User: What surface of Drosophila odorant-binding protein 56h does this antibody Fv cover?

Target: MKSKFACILLFSCLISYVMAQKAEVAQQVVSCMTENGVTGEELNGLKSGDVKLEDVKDNVKCASQCVMAKLGFMNSKGVIQEDKVMDFFKDDPMKEQAEKALEACGSTTGANPCDTAFQIMVCLEKHVNDLMKA

Starting antibody: VH: EVQLVQSGAEVKKPGASVKVSCKASGYTFTWYIIHWVRQAPGQGLEWIGGIYPYKGRTKYRRKFQGRVTMTADTSTSTVYMELSSLRSEDTAVYYCTRLQVTGFDVSFAYWGQGTLVTVSS VL: DVQVTQSPSSLSASVGDRVTITCRSSQSITPDFPFLSLSWYLHKPGKAPQLLIYGASNRASGVPDRFSGSGSGTDFTLTISSLQPEDFATYYCLQQDWWTGTFGQGTKVEIK

This is the structural model for those sequences.
Amino acid sequence: MKSKFACILLFSCLISYVMAQKAEVAQQVVSCMTENGVTGEELNGLKSGDVKLEDVKDNVKCASQCVMAKLGFMNSKGVIQEDKVMDFFKDDPMKEQAEKALEACGSTTGANPCDTAFQIMVCLEKHVNDLMKA
Amino acid sequence: EVQLVQSGAEVKKPGASVKVSCKASGYTFTWYIIHWVRQAPGQGLEWIGGIYPYKGRTKYRRKFQGRVTMTADTSTSTVYMELSSLRSEDTAVYYCTRLQVTGFDVSFAYWGQGTLVTVSS
Amino acid sequence: DVQVTQSPSSLSASVGDRVTITCRSSQSITPDFPFLSLSWYLHKPGKAPQLLIYGASNRASGVPDRFSGSGSGTDFTLTISSLQPEDFATYYCLQQDWWTGTFGQGTKVEIK
Repeated sequence: MKSKFACILLFSCLISYVMAQKAEVAQQVVSCMTENGVTGEELNGLKSGDVKLEDVKDNVKCASQCVMAKLGFMNSKGVIQEDKVMDFFKDDPMKEQAEKALEACGSTTGANPCDTAFQIMVCLEKHVNDLMKA
Repeated sequence: EVQLVQSGAEVKKPGASVKVSCKASGYTFTWYIIHWVRQAPGQGLEWIGGIYPYKGRTKYRRKFQGRVTMTADTSTSTVYMELSSLRSEDTAVYYCTRLQVTGFDVSFAYWGQGTLVTVSS
Repeated sequence: DVQVTQSPSSLSASVGDRVTITCRSSQSITPDFPFLSLSWYLHKPGKAPQLLIYGASNRASGVPDRFSGSGSGTDFTLTISSLQPEDFATYYCLQQDWWTGTFGQGTKVEIK
């Protein structure tokens, strides 16, 4: 079975899981890419591996922050809203995995709110992938 | 229910401009991208461009770059498309349509009724 | 830069016939690339285009079962299993992401 969770650098495995659970989240991802000027070519380059993590530009990083903010998971200063994240997962089978990922990644900081959101998503991608294998 | 209601037919002379409106209702206007598509007589559908009303960000097909301007008025939930330096080949029915996101797919699920713009001397 | 080609440009058919229309995109479309989509539309003079198929193979709400879509990569097909009188129209495929799109040139389905 092909995975429904496309792990794209802009959208970690956790965000992809969230998108599969609620249709309106996919719309927020599209809106954030539009708002921050992310193009389809850039997104495809990230997925194909043509764009490496160290070469990711600010527009993609700010799209990541935009997604987190629209979900209520991060405020405008780049601070994770753990209570909002846990409320989202309160009745979800992945609740424990989300809690562990927050413990591991929630204190991650970057150079600014956009970079902080991006670094948190990179961290979450690693931890969620490890947890889903267990 | 999602509705897109467009302004009425226009008759213009070559060299003029036209501004077509598209009033949206039944959803949160600033959350969705509105695109414009036209069909000239005897021709197929042609994508023109799109606007994200929240910040007024736009993207235009290259052949229309410099002649088309899209704007949004969030107070009236209305998008406008203005096409300048009109030529006879701009005679077409112009449609607004709203981007729909379904899972990982995008499509044009909602359409305005169309606005005939006739450019003649 | 994306080119989208439909075949045939027109066809004549009778009520009850099976109709197949193909669409070829210069850009590969796979499930691995989110928000890069192929969709099909029906268009009649004086009416707005109507979405038939989204995501290559999913029928839009209210679209009869006789319409089906298939394909991946660069080659896509719309099939009408048993043509009805209301199905005589022009059909378009669209390759798009959220910001840009390219329509095929259209396939006119006419009564024989």

Advisor: It covers a mostly helical patch, centred on the target's Ala26 to Lys47, that mixes nonpolar and polar side chains. Numbering is sequential along each chain. All structures and binding effects here are computed, and only experiments could confirm them. The starting antibody is the reference until a mutant improves on it.

User: What does light-chain F35Y do?

Advisor: The mutant is predicted to bind worse. Phe35 rests against the target's Met19, Ala26, Val29, Val30 and Met33. Tyrosine yields no reliable pose, but its hydroxyl probably suits this oily patch poorly.

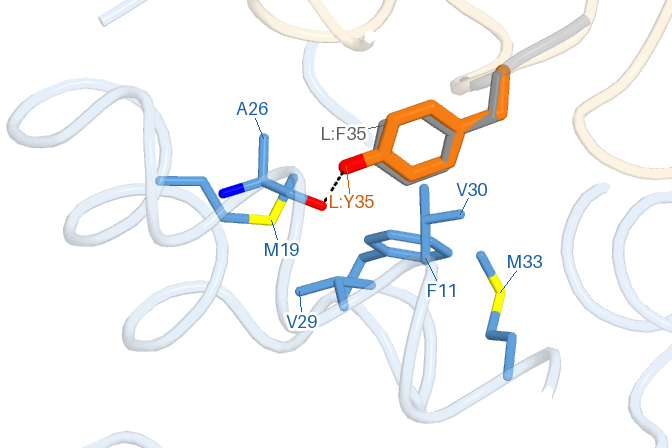
Light-chain F35Y near target Met19, Val29, Val30 and Met33, with the old side chain gray, the new orange and target residues blue. These views use one predicted model apiece and draw its polar contacts as dashes; the discussion ignores those that don't recur across predictions.

User: And heavy-chain K55A?

Advisor: Computed binding goes down sharply. Lys55 lies against the target's Glu35. The mutant's placement is uncertain, though alanine plausibly lacks both the reach and the charge to complement that acid.

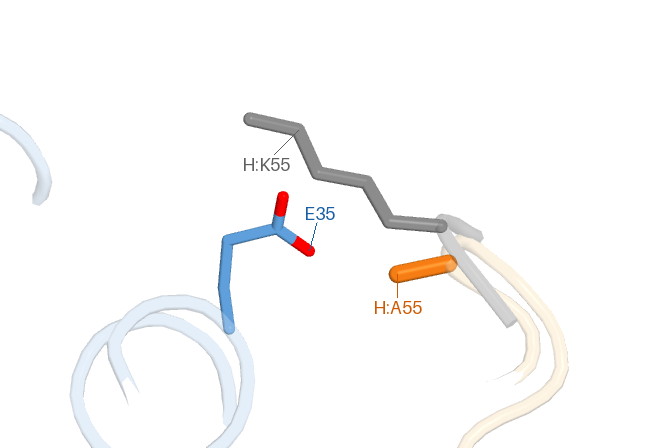
Heavy-chain K55A beside target Glu35.

User: What about heavy-chain V101L with light-chain D32F and D97S?

Advisor: The modelled interaction gets much weaker. Val101 fits against target Ala26, Gln27 and Val30, while both aspartates only graze the target. Leucine may crowd that spot, but with three changes and no dependable structure, the cause stays open.

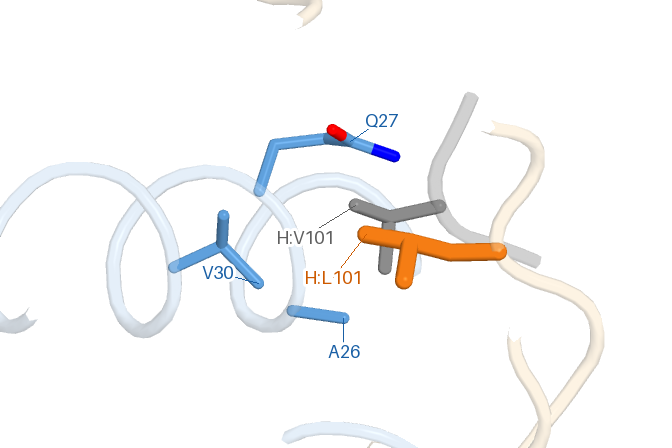
Heavy-chain V101L with target Ala26, Gln27 and Val30.

User: How do light-chain Q27D, P34W and D97T fare?

Advisor: They are predicted to weaken binding. Pro34 contacts target Ile8, while the antibody's Gln27 and Asp97 skim target Asn44 and Gly40, respectively. The mutant cannot be placed reliably, and no single change can be blamed.

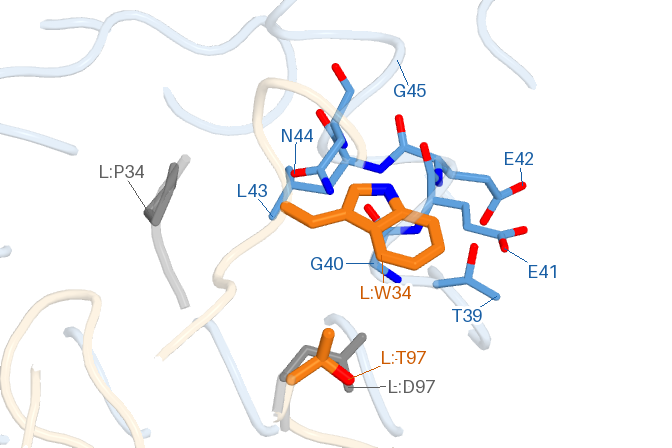
Light-chain P34W and D97T overlaid on the reference pose, near target Thr39 to Gly45.

User: What happens with heavy-chain R57Q?

Advisor: It is predicted to bind far worse. Arg57 hydrogen-bonds to the backbone of target Thr34 and Glu35 and leans on that glutamate. Shorter, neutral glutamine probably cannot do the same, although its pose is unresolved.

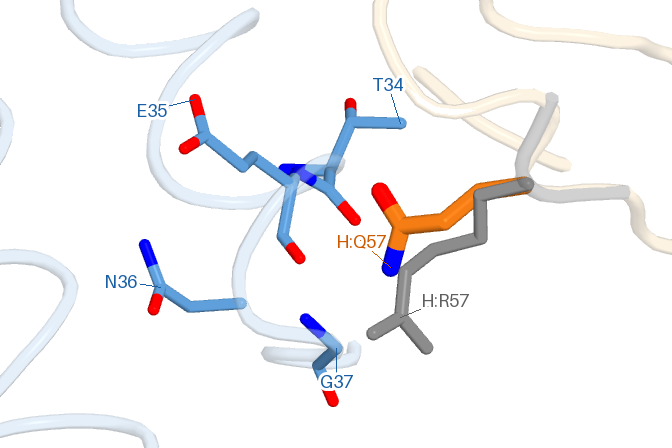
Heavy-chain R57Q overlaid on the reference pose, near target Thr34 to Gly37.

User: And heavy-chain Y52Q?

Advisor: Computed binding goes down. Tyr52 spreads over target Ser31, Thr34 and Glu35. No trustworthy pose emerges for glutamine, but losing the broad ring is a likely cost.

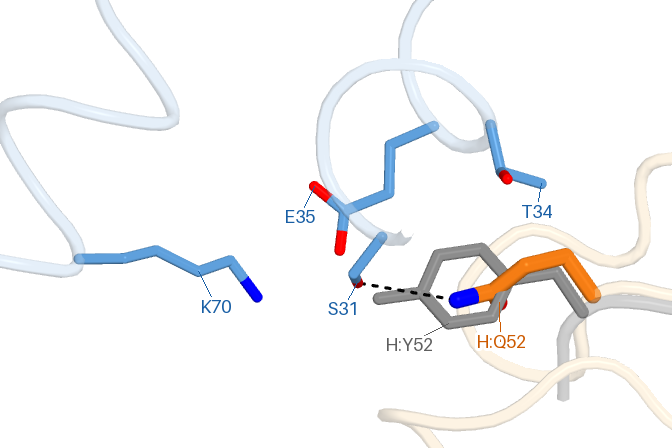
Heavy-chain Y52Q with target Ser31, Thr34 and Glu35.

User: What does heavy-chain Y32M do?

Advisor: It is predicted to strengthen binding, so this mutant becomes the reference. Tyrosine and methionine both sit against target Gln27, leaving the gain unexplained by contacts.

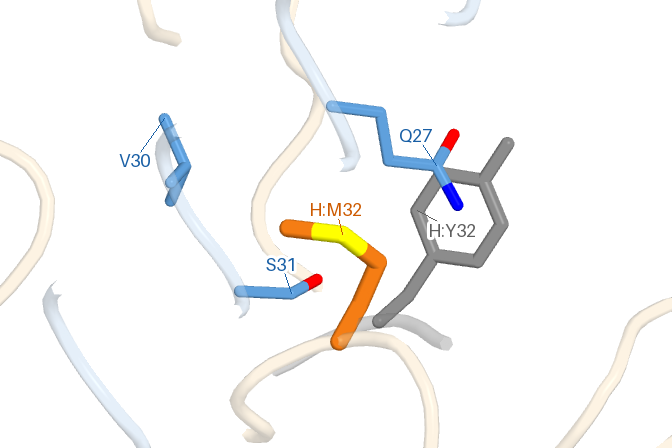
Heavy-chain Y32M near target Gln27, Val30 and Ser31.

User: How about light-chain F33S and P34L?

Advisor: The modelled interaction gets stronger, and both join Y32M in the reference. Phe33 covers target Leu43, Asn44 and Lys47, whereas serine just brushes Asn44. Next door, Pro34 meets target Ile8 and Phe11; leucine keeps Ile8, takes over Leu43 and Lys47, and adds a backbone hydrogen bond to Asn44. Light-chain Phe35 loses target Ala26. Removing proline may let the loop settle closer, but neither change is tested alone.

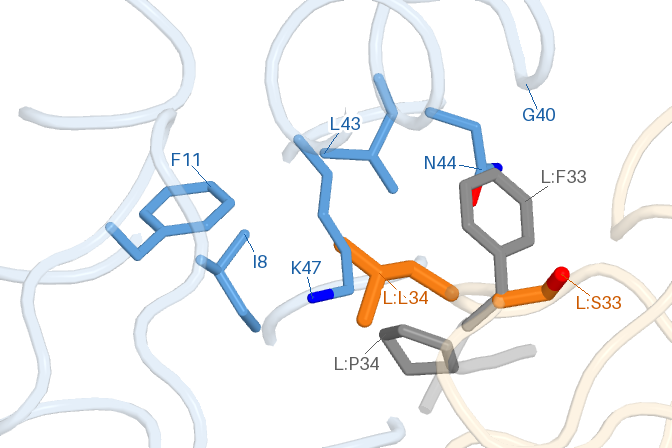
Light-chain P34L and F33S near target Ile8, Leu43, Asn44 and Lys47.

User: And heavy-chain Y52N and Y54G with light-chain S33R?

Advisor: This mutant is predicted to bind worse. In the reference, both tyrosines touch target Glu35, and Tyr52 also meets Thr34. The mutant adopts a different pose in which none of the new residues holds a steady contact, perhaps because the rings help orient the antibody.

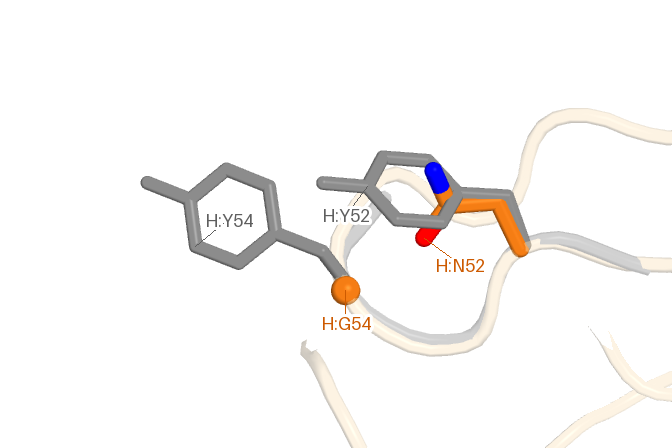
Heavy-chain Y52N and Y54G, with the reference antibody overlaid on the new pose.

User: What about light-chain L36Y and W98Q?

Advisor: Computed binding drops steeply. Trp98 spans target Val30, Met33, Val38, Thr39, Gly40 and Leu43 and hydrogen-bonds to Thr34. Glutamine keeps only the Val30 packing, though it bonds to the backbone of Val38 and Gly40. Light-chain residue 36 grazes target Asn44 either way, so the missing indole is the likelier, unproven cause.

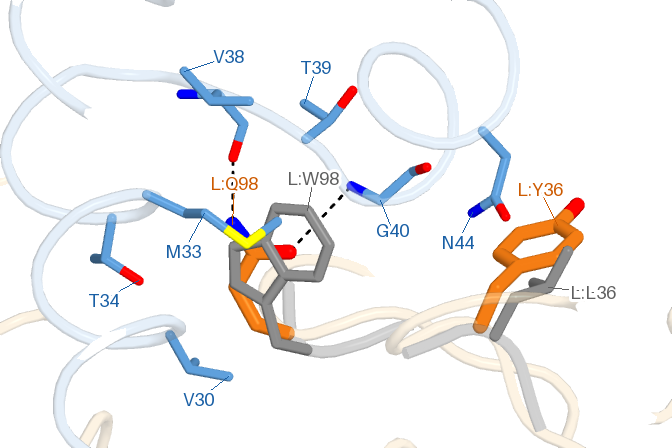
Light-chain W98Q and L36Y near target Val30, Met33, Thr34, Gly40 and Asn44.

User: How do heavy-chain Y54H and Q100D fare with light-chain L34Y?

Advisor: Predicted binding is about the same, so the reference stays. Tyr34 keeps leucine's contacts and adds target Phe11, while His54 nearly loses target Glu35 and Asp100 gives up a faint contact with target Gln27. Gains and losses may cancel.

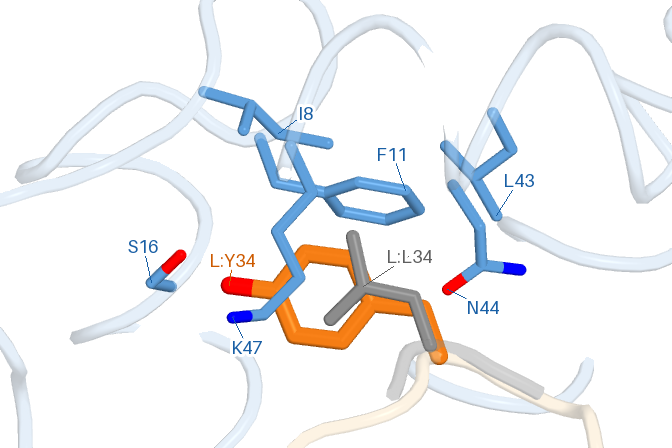
Light-chain L34Y with target Ile8, Phe11, Leu43, Asn44 and Lys47.

User: What does light-chain D97L do?

Advisor: The modelled interaction gets far weaker, with no reliable pose. Asp97 hardly reaches target Gly40, so contacts do not explain this. It may support the loop carrying light-chain Trp98.

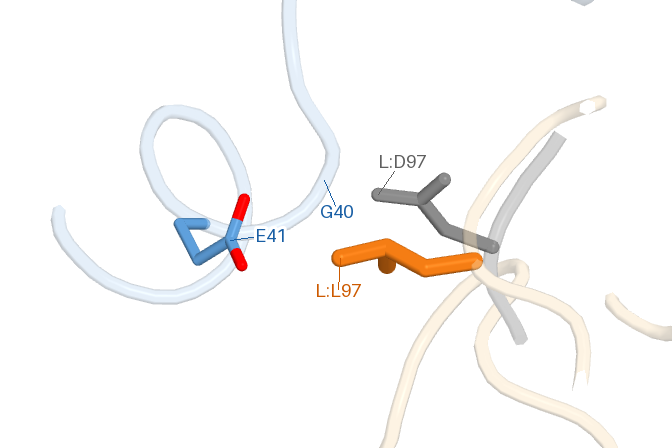
Light-chain D97L near target Gly40 and Glu41.

User: And heavy-chain G103R with F104G?

Advisor: The pair is predicted to weaken binding. Phe104 lies against target Lys4, Ile8 and Met19, while its replacement only skims Met19. Arg103, like the glycine before it, grazes target Met19 and Ala26, apparently offering little to offset the lost ring.

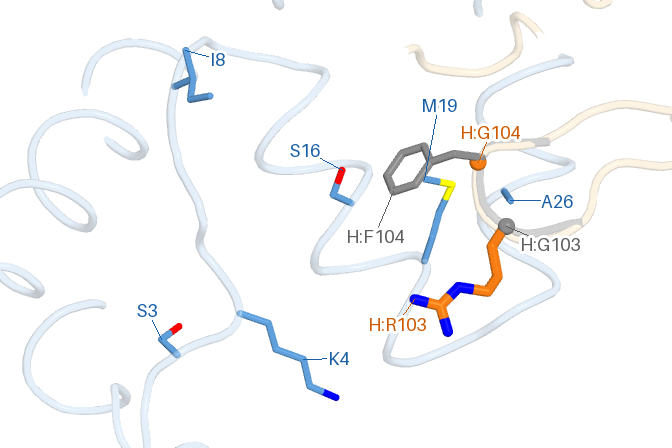
Heavy-chain F104G and G103R near target Lys4, Ile8, Met19 and Ala26.

User: What about heavy-chain W31N with light-chain D97Q?

Advisor: Computed binding falls a long way, and the pose is uncertain. Trp31 bonds to target Ser31 through its backbone, which asparagine could also do. Given D97L, losing Asp97 is the stronger suspect.

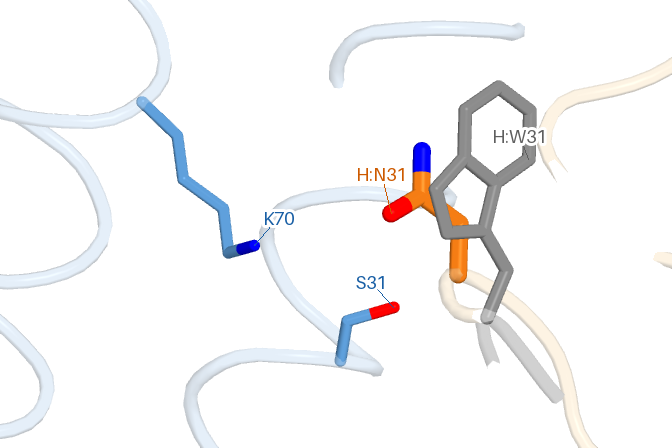
Heavy-chain W31N near target Ser31 and Lys70.

User: How do heavy-chain W31S, M32Y and Y54K fare?

Advisor: This mutant is predicted to bind better and becomes the reference. Where Tyr54 simply rests on target Glu35, Lys54 forms a salt bridge, despite the nearby positive charge of target Lys70. Heavy-chain Ser31 keeps the backbone bond to target Ser31 and adds one to Gln27, which the restored Tyr32 contacts as methionine does. The salt bridge plausibly helps, but its share is not isolated.

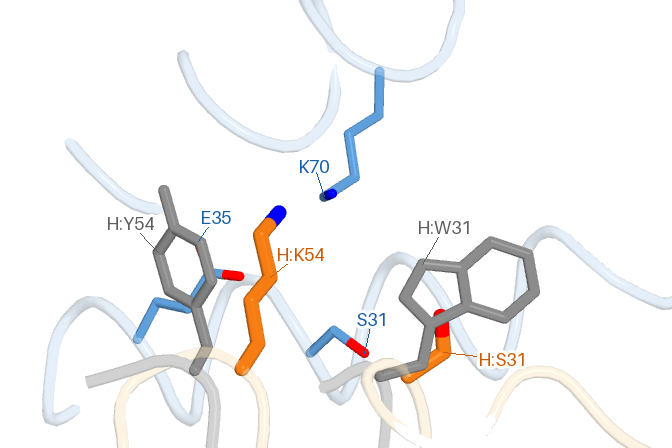
Heavy-chain W31S and Y54K with target Ser31, Glu35 and Lys70.

User: Which design ranks highest overall?

Advisor: That mutant, which is predicted to bind far better than the start and has a confidently modelled interface. It carries heavy-chain W31S and Y54K plus light-chain F33S and P34L.

Its sequence: VH: EVQLVQSGAEVKKPGASVKVSCKASGYTFTSYIIHWVRQAPGQGLEWIGGIYPKKGRTKYRRKFQGRVTMTADTSTSTVYMELSSLRSEDTAVYYCTRLQVTGFDVSFAYWGQGTLVTVSS VL: DVQVTQSPSSLSASVGDRVTITCRSSQSITPDSLFLSLSWYLHKPGKAPQLLIYGASNRASGVPDRFSGSGSGTDFTLTISSLQPEDFATYYCLQQDWWTGTFGQGTKVEIK

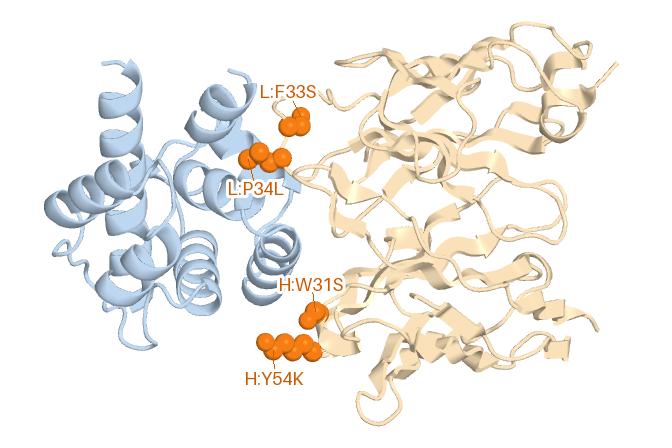
The final complex, with the target pale blue, the antibody pale orange and side chains that differ from the start as orange spheres.

User: What does this target want from a binder?

Advisor: The predictions favor aromatic side chains over its nonpolar surface: light-chain Phe35 and Trp98 around target Val30, Met33 and Leu43, and heavy-chain Phe104 at target Met19. Around target Thr34 and Glu35, they favor the ring of heavy-chain Tyr52 and long, positive side chains at heavy-chain 55, 57 and probably 54. Light-chain Leu34, paired with a small Ser33, suits the target's Leu43 to Lys47 stretch.

They argue against adding a hydroxyl at light-chain 35, stripping those rings, or shortening and neutralizing heavy-chain Lys55 or Arg57. They also favor keeping light-chain Asp97: despite its marginal contact, every mutant replacing it is predicted to bind worse.